Researcher: The target is a STAS domain-containing protein from Desulfatibacillum.

Target sequence: MGKEDQMEDNQAPAPRNFSVSQDMDGVYVLKGELTIHDLEYLKEFLESSAIRSGKVALSFSELVFADTASLQFLASFKRGMGIAHGLVIEGLSPEMEKILRISGLAAHLL

Starting nanobody, numbered sequentially: QVQLQESGGGLVQPGGSLRLSCAASGFTVSFYVMGWFRQAPGKEREFVAASKRGGGSTNYADSVKGRFTISTDNAKNTVYLQMNSLNSGDTAVYYCAAVGRVPGGRYTEENFGYWGQGTQVTVSS

Here is the predicted structure of the unmutated complex.
Amino acid sequence: MGKEDQMEDNQAPAPRNFSVSQDMDGVYVLKGELTIHDLEYLKEFLESSAIRSGKVALSFSELVFADTASLQFLASFKRGMGIAHGLVIEGLSPEMEKILRISGLAAHLL
Amino acid sequence: QVQLQESGGGLVQPGGSLRLSCAASGFTVSFYVMGWFRQAPGKEREFVAASKRGGGSTNYADSVKGRFTISTDNAKNTVYLQMNSLNSGDTAVYYCAAVGRVPGGRYTEENFGYWGQGTQVTVSS
Repeated sequence: MGKEDQMEDNQAPAPRNFSVSQDMDGVYVLKGELTIHDLEYLKEFLESSAIRSGKVALSFSELVFADTASLQFLASFKRGMGIAHGLVIEGLSPEMEKILRISGLAAHLL
Repeated sequence: QVQLQESGGGLVQPGGSLRLSCAASGFTVSFYVMGWFRQAPGKEREFVAASKRGGGSTNYADSVKGRFTISTDNAKNTVYLQMNSLNSGDTAVYYCAAVGRVPGGRYTEENFGYWGQGTQVTVSS
């Protein structure tokens, strides 16, 4: 009897420093810290959501940090959707407002 | 460092008007949900008015609808509450509040993260 394969873990690597949930308005609320370590998960999540609904609404209101790589990816993803409103940011925290200002990415994401 | 400072409270006769101001520092008011709450003596703090970020839409408690107007001046980073047709039921300490997002439009005290110190409004004949 060989080792039968139970179904392997059925998910992409779990995000270590952030979580995502969807609120009653359909907005995806990001919580915690968004870093390059979570970028592959974030990419697959956004692509899946965009295919399903054509629009993706995110909230940064519970994020306390994001690195430059993650923000540049989000800006590139927004541009790649081909319409200005395909990815929208529906909330901020003061921490994220400061990060977006210092990085120069506010105009690209908001 | 986030701060909210209310001003403009005072004593006013029934039927009168008052404008409250909330000066914000440490963040840009147009990116946040800005709100006003009030607390009368012996009562729970209650929602009064809110403006969604970017100035898109406003919400009011039923008790103040048609009499109170929330607005913003982005150049001064300040939020206002214009209060008209005041009555004794409007006597309270008024608080300015802010948060990045309010899910489901539920404007409750626990959903707001930043608060001012309050300004007293007294409606007295």

Modeller: The structures and outcomes here all come from a prediction model, and no binding has been measured.

Researcher: What does F31Y/Y114T do, in the binder's CDR1 and CDR3?

Modeller: It scores about level with the parent sequence, which is kept. Tyr31 lies against the target's Leu92, Glu97 and Leu110, just as Phe31 does, so the added hydroxyl seems tolerated. The shorter Thr114 loses the contact that Tyr114 makes with the target's Pro94.

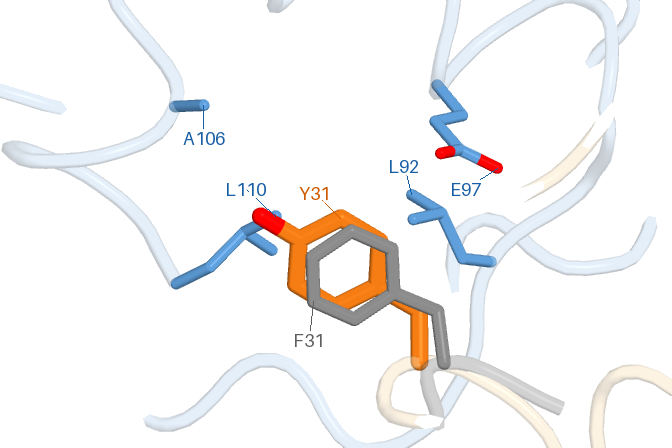
F31Y near the target's Leu92, Glu97 and Leu110, with the old side chain gray, the new one orange and target residues blue. Each close-up shows one of several predicted models, with close polar atoms joined by dashes; a bond that most other predictions lack is treated as absent in the text.

Researcher: How about F27W/Y32H, both in CDR1?

Modeller: That scores far below the parent sequence, with no reliable binding pose. The binder's Phe27 only grazes the target's Glu97, but Tyr32 rests on Leu92, Ser93, Pro94 and Glu97, and hydrogen bonds to Glu97 and the Ser93 backbone. Histidine may be too short to do all that, though the bulky tryptophan could also contribute.

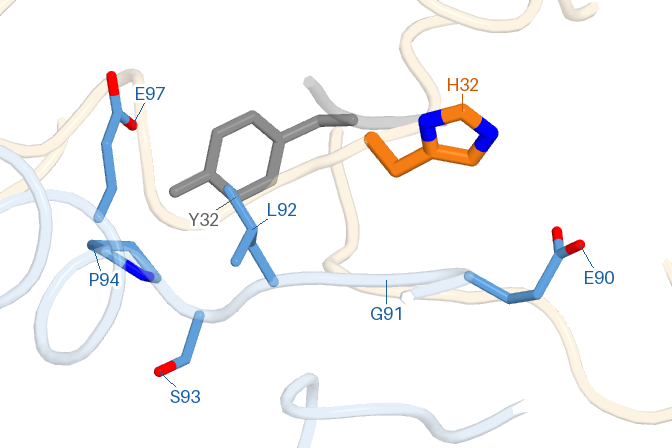
Y32H overlaid on the parent pose, near the target's Ser93, Pro94 and Glu97.

Researcher: And T28D/F31Y, in the same loop?

Modeller: This design also falls far below the parent sequence and finds no convincing pose. The binder's Thr28 hydrogen bonds to the target's Glu97 through both backbone and side chain. Aspartate would put a negative charge beside that glutamate, and since F31Y is tolerated in the first design, T28D is the likelier cause.

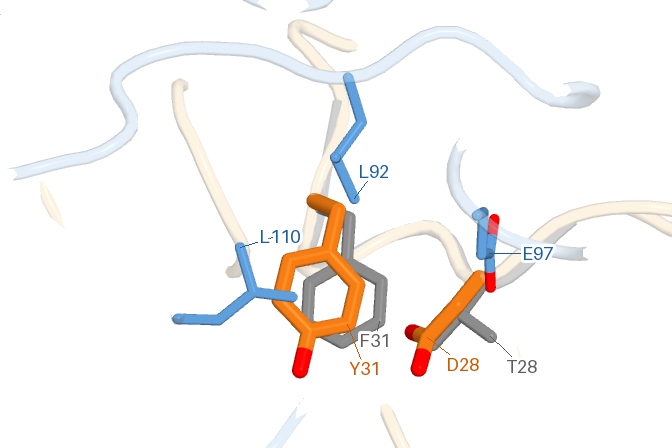
T28D/F31Y overlaid on the parent pose, near the target's Leu92, Glu97 and Leu110.

Researcher: What happens with Y32N/G105S, in CDR1 and CDR3?

Modeller: It scores far below the parent sequence, and its placement is uncertain. The binder's Gly105 has no lasting target contact, so I suspect the loss of Tyr32. Asparagine can hydrogen bond, but has no ring to lay against the target's Pro94.

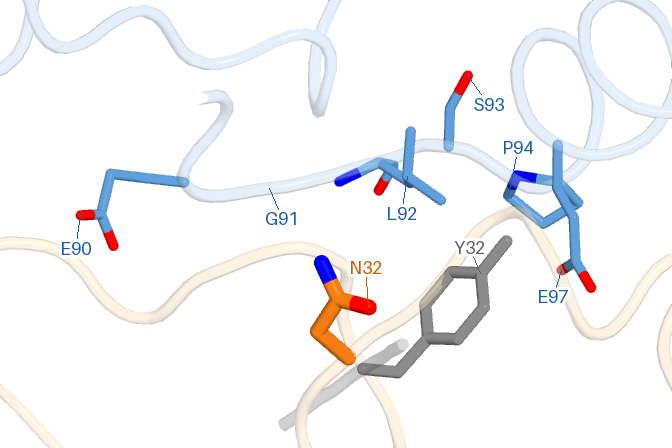
Y32N overlaid on the parent pose, near the target's Ser93, Pro94 and Glu97.

Researcher: What about F31Y/G113K?

Modeller: This one scores above the parent sequence and replaces it. Tyr31 keeps the contacts with the target's Leu92 and Glu97 but not Leu110, and the binder's Phe27 now settles against Pro94. Position 113 in CDR3 makes no consistent contact as glycine or lysine. A positive charge might suit this acidic surface, but the contacts don't single out either mutation.

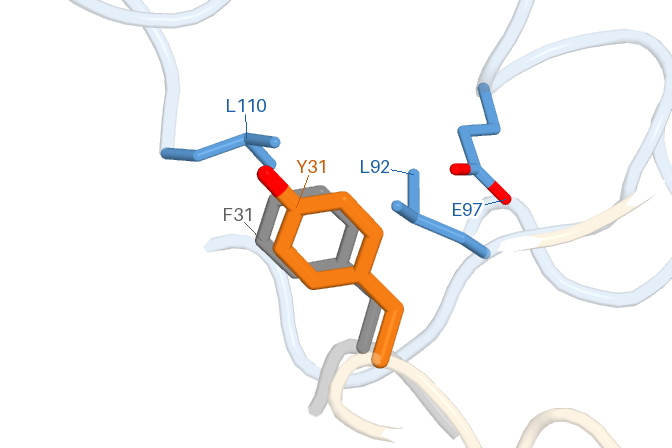
F31Y beside the target's Leu92, Glu97 and Leu110.

Researcher: On that background, how does Y32L/G100K fare?

Modeller: It lands far below the parent sequence, without a dependable pose. Leucine lacks the hydroxyl that Tyr32 offers for hydrogen bonding. The binder's Gly100, in CDR3, just brushes the target's Ser61, Glu90, Gly91 and Leu92, so there may be little room for lysine. Either mutation could be responsible.

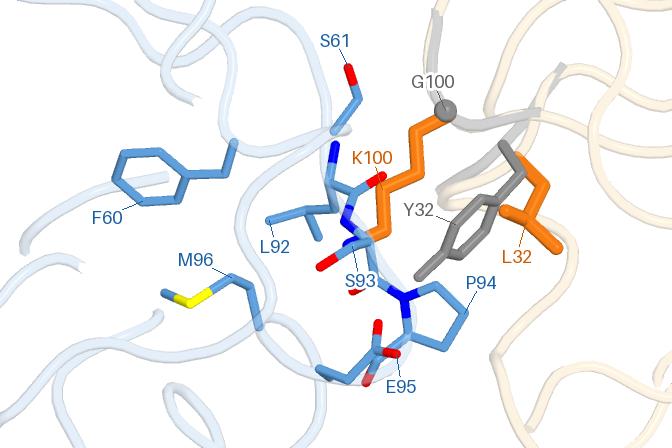
Y32L/G100K overlaid on the parent pose, near the target's Ser61, Leu92, Ser93 and Pro94.

Researcher: And F27M/S57G, in CDR1 and CDR2?

Modeller: The pair scores above the parent sequence, so both mutations are carried forward. Where Phe27 presses on the target's Pro94, the flexible Met27 only skims Pro94 and Glu97. Position 57 has no stable contact before or after. Elsewhere, the binder's Arg101 adds a salt bridge to the target's Glu90, alongside those to Asp23 and Asp25. That may explain the gain, though which mutation brings it about is unclear.

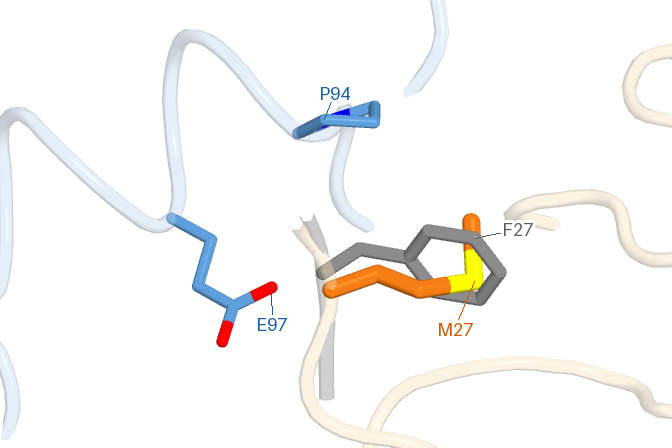
F27M beside the target's Pro94 and Glu97.

Researcher: What comes of G26A/G100E?

Modeller: It scores far below the new parent sequence, and no trustworthy pose emerges. The binder's Gly26, in CDR1, lightly touches the target's Pro94. Glutamate at 100 would bring bulk and negative charge close to the target's Glu90, and losing either glycine could strain its loop.

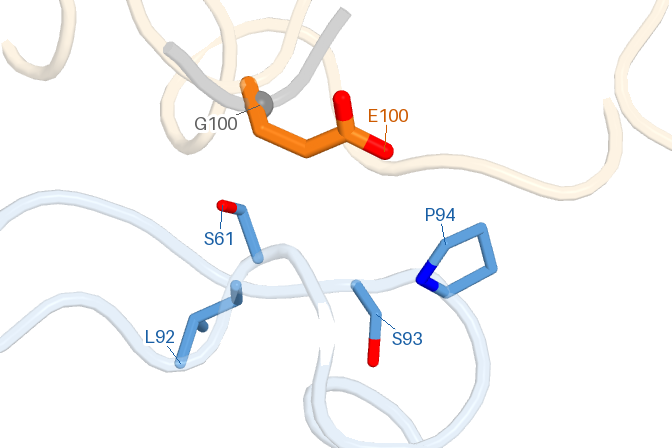
G100E near the target's Ser61, Leu92, Ser93 and Pro94.

Researcher: How does T28V/R101Q compare?

Modeller: It comes in far below the parent sequence, with no clear docking position. Valine has threonine's shape but no hydroxyl to give the target's Glu97. Neutral glutamine cannot replace the salt bridges from Arg101 to the target's Asp23, Asp25 and Glu90, and may not reach Val27, which the arginine rests on. Both losses plausibly matter.

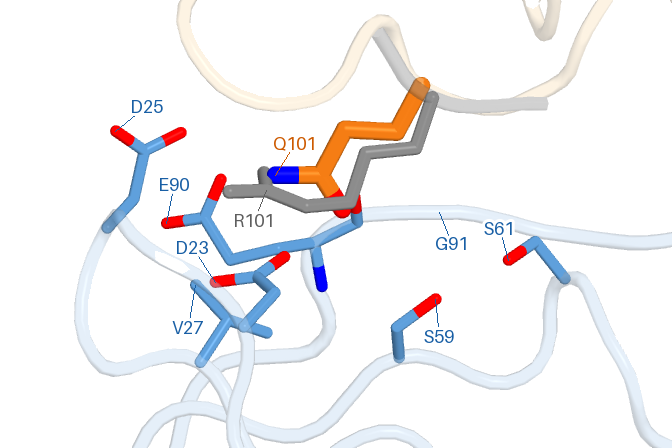
R101Q overlaid on the parent pose, near the target's Asp23, Asp25, Val27 and Glu90.

Researcher: What about V29I/T58A, in CDR1 and CDR2?

Modeller: The design scores about the same as the parent sequence, which stays. Neither binder position keeps up a contact with the target, before or after, which probably explains why these modest changes matter so little.

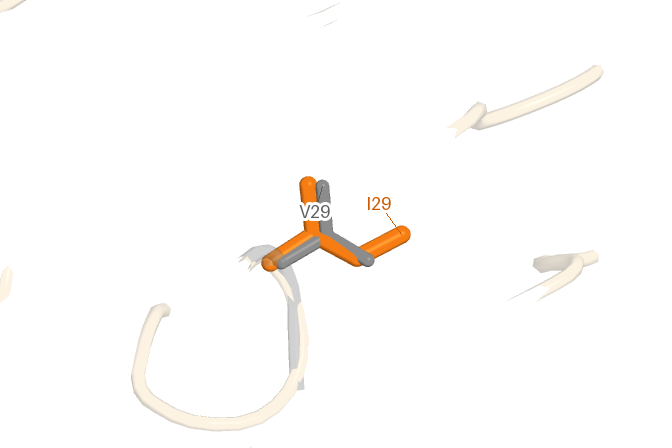
V29I, with no target residue close enough to be drawn.

Researcher: And Y32I/G104L?

Modeller: That drops far below the parent sequence and has no reliable pose. Isoleucine supplies neither the ring nor the hydroxyl that Tyr32 uses around the target's Ser93, Pro94 and Glu97. In CDR3, the binder's Gly104 hydrogen bonds through its backbone to the target's Asp25, and leucine may disfavor the loop shape that allows this.

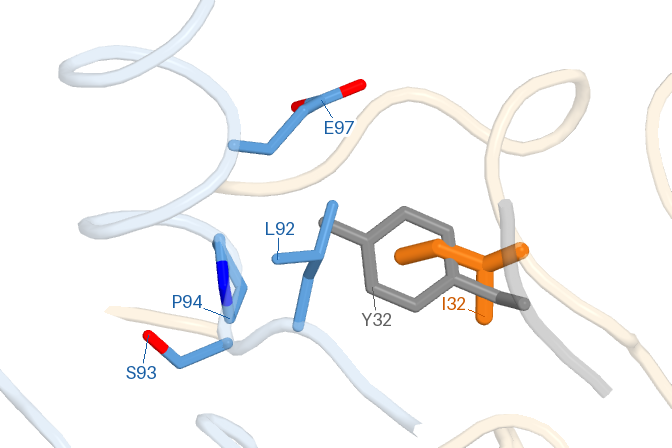
Y32I near the target's Leu92, Ser93, Pro94 and Glu97.

Researcher: What is the effect of M27R/Y114S?

Modeller: It scores far below the parent sequence, with the pose unresolved. Serine is probably too small to cover the target's Pro94 as Tyr114 does, although losing that contact is tolerated in F31Y/Y114T. Arginine at 27 might seem a match for the target's Glu97, but Met27 hardly touches it, and a charge may sit poorly within CDR1. The contacts leave the cause open.

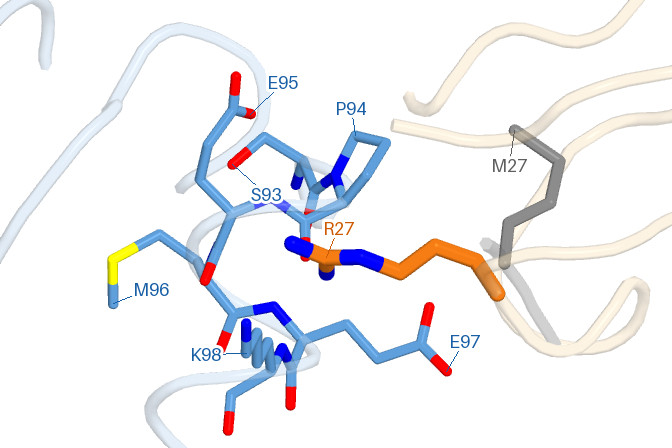
M27R overlaid on the parent pose, near the target's Pro94, Glu97 and Lys98.

Researcher: How about M27K/G104Y?

Modeller: This too sits far below the parent sequence, lacking a credible pose. Lysine again puts a charge in place of the binder's hydrophobic Met27, while tyrosine adds a large ring where the Gly104 backbone meets the target's Asp25. Crowding there is plausible, but the two effects can't be separated.

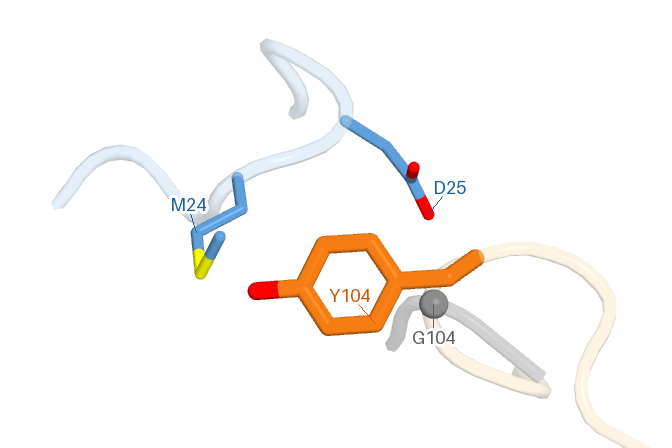
G104Y near the target's Met24 and Asp25.

Researcher: And Y31N/G100L?

Modeller: The result is far below the parent sequence, with no settled pose. Asparagine gives up the broad face that Tyr31 lays on the target's Leu92 and Glu97. Position 100 has now been positive, negative and hydrophobic in designs that fare badly, which suggests limited space, though a second mutation accompanies it each time.

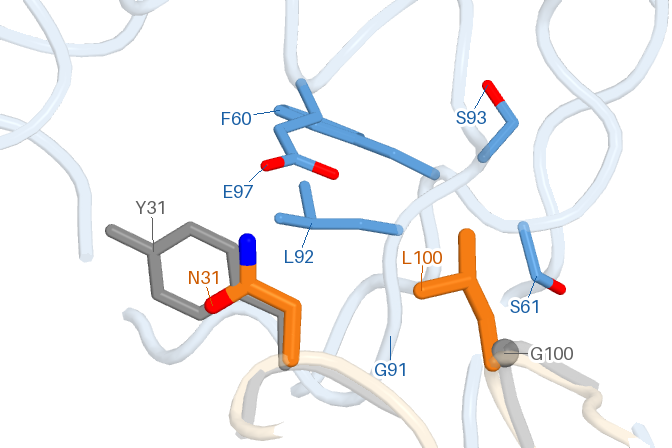
Y31N/G100L overlaid on the parent pose, near the target's Ser61, Gly91, Leu92 and Glu97.

Researcher: What does Y31I/Y32L do?

Modeller: It scores far below the parent sequence and cannot be placed with confidence. Both CDR1 rings go, along with the Tyr32 hydroxyl. Hydrophobic bulk alone seems insufficient for the target's stretch from Leu92 to Glu97, which offers polar partners as well as surfaces to rest on.

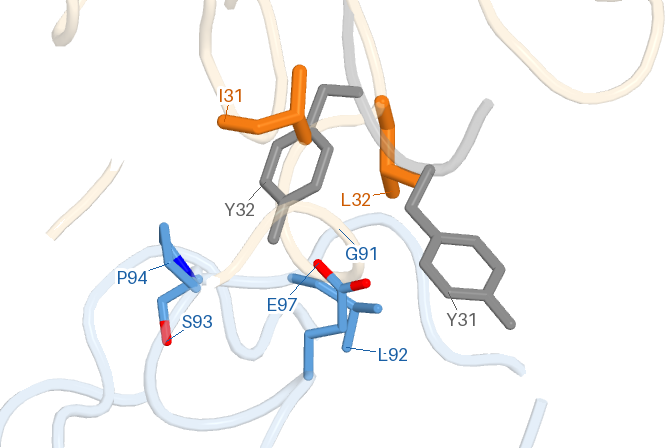
Y31I/Y32L overlaid on the parent pose, near the target's Leu92, Ser93, Pro94 and Glu97.

Researcher: How does G100H/R101S turn out?

Modeller: Far below the parent sequence, again without a firm pose. Histidine puts a ring where the binder's Gly100 approaches the target's Ser61 and Gly91. Serine has neither the charge nor the length of Arg101, so it could not form the salt bridges to the target's Asp23, Asp25 and Glu90.

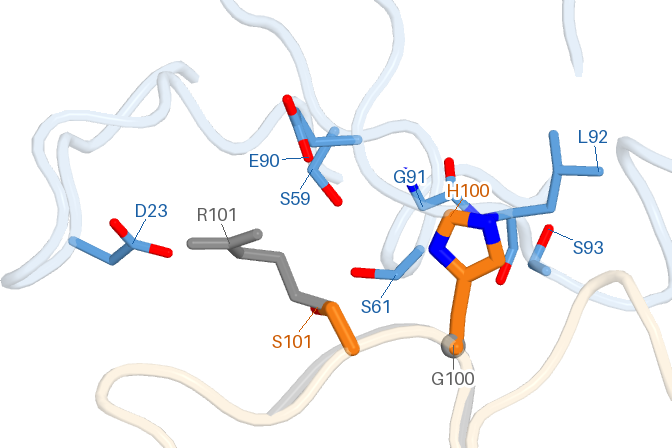
G100H/R101S overlaid on the parent pose, near the target's Asp23, Ser61, Glu90 and Gly91.

Researcher: Which design is best overall?

Modeller: The one carrying F27M/F31Y/S57G/G113K. It scores far above the starting nanobody, and its interface is predicted with moderate confidence.

Its sequence: QVQLQESGGGLVQPGGSLRLSCAASGMTVSYYVMGWFRQAPGKEREFVAASKRGGGGTNYADSVKGRFTISTDNAKNTVYLQMNSLNSGDTAVYYCAAVGRVPGGRYTEENFKYWGQGTQVTVSS

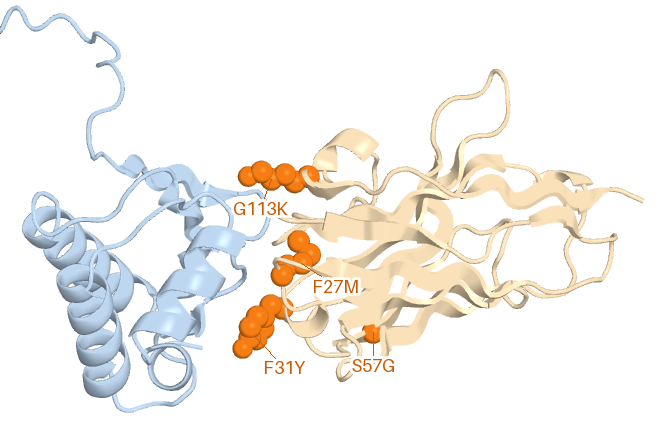
The final complex, with the target pale blue, the binder pale orange and the side chains that differ from the start as orange spheres.

Researcher: What does this target want from a binder?

Modeller: The predictions favor covering two patches. Around the target's Leu92 to Glu97, where a loop runs into a helix, they favor tyrosine at binder position 32 for packing and hydrogen bonding, an aromatic ring at 31, and Thr28 as a hydrogen bond donor to Glu97. The binder's Val2 and Tyr114 also lie against Pro94.

At the target's acidic Asp23, Asp25 and Glu90, they favor long, positive side chains: the binder's Arg101 bridges all three, and Arg53 in CDR2, which is never varied, also pairs with Glu90. The binder's Pro103 rests on Asp23 and Met24, while glycines at 100 and 104 appear to let CDR3 come close.

The predictions argue against replacing Tyr32 or Arg101, adding bulk at those glycines, placing an acid at 28, or putting tryptophan or a positive charge at 27, where methionine is accommodated. Because the mutations come in pairs, each of these preferences is an inference. The gains come from designs that keep the central contacts and make conservative or peripheral changes around them.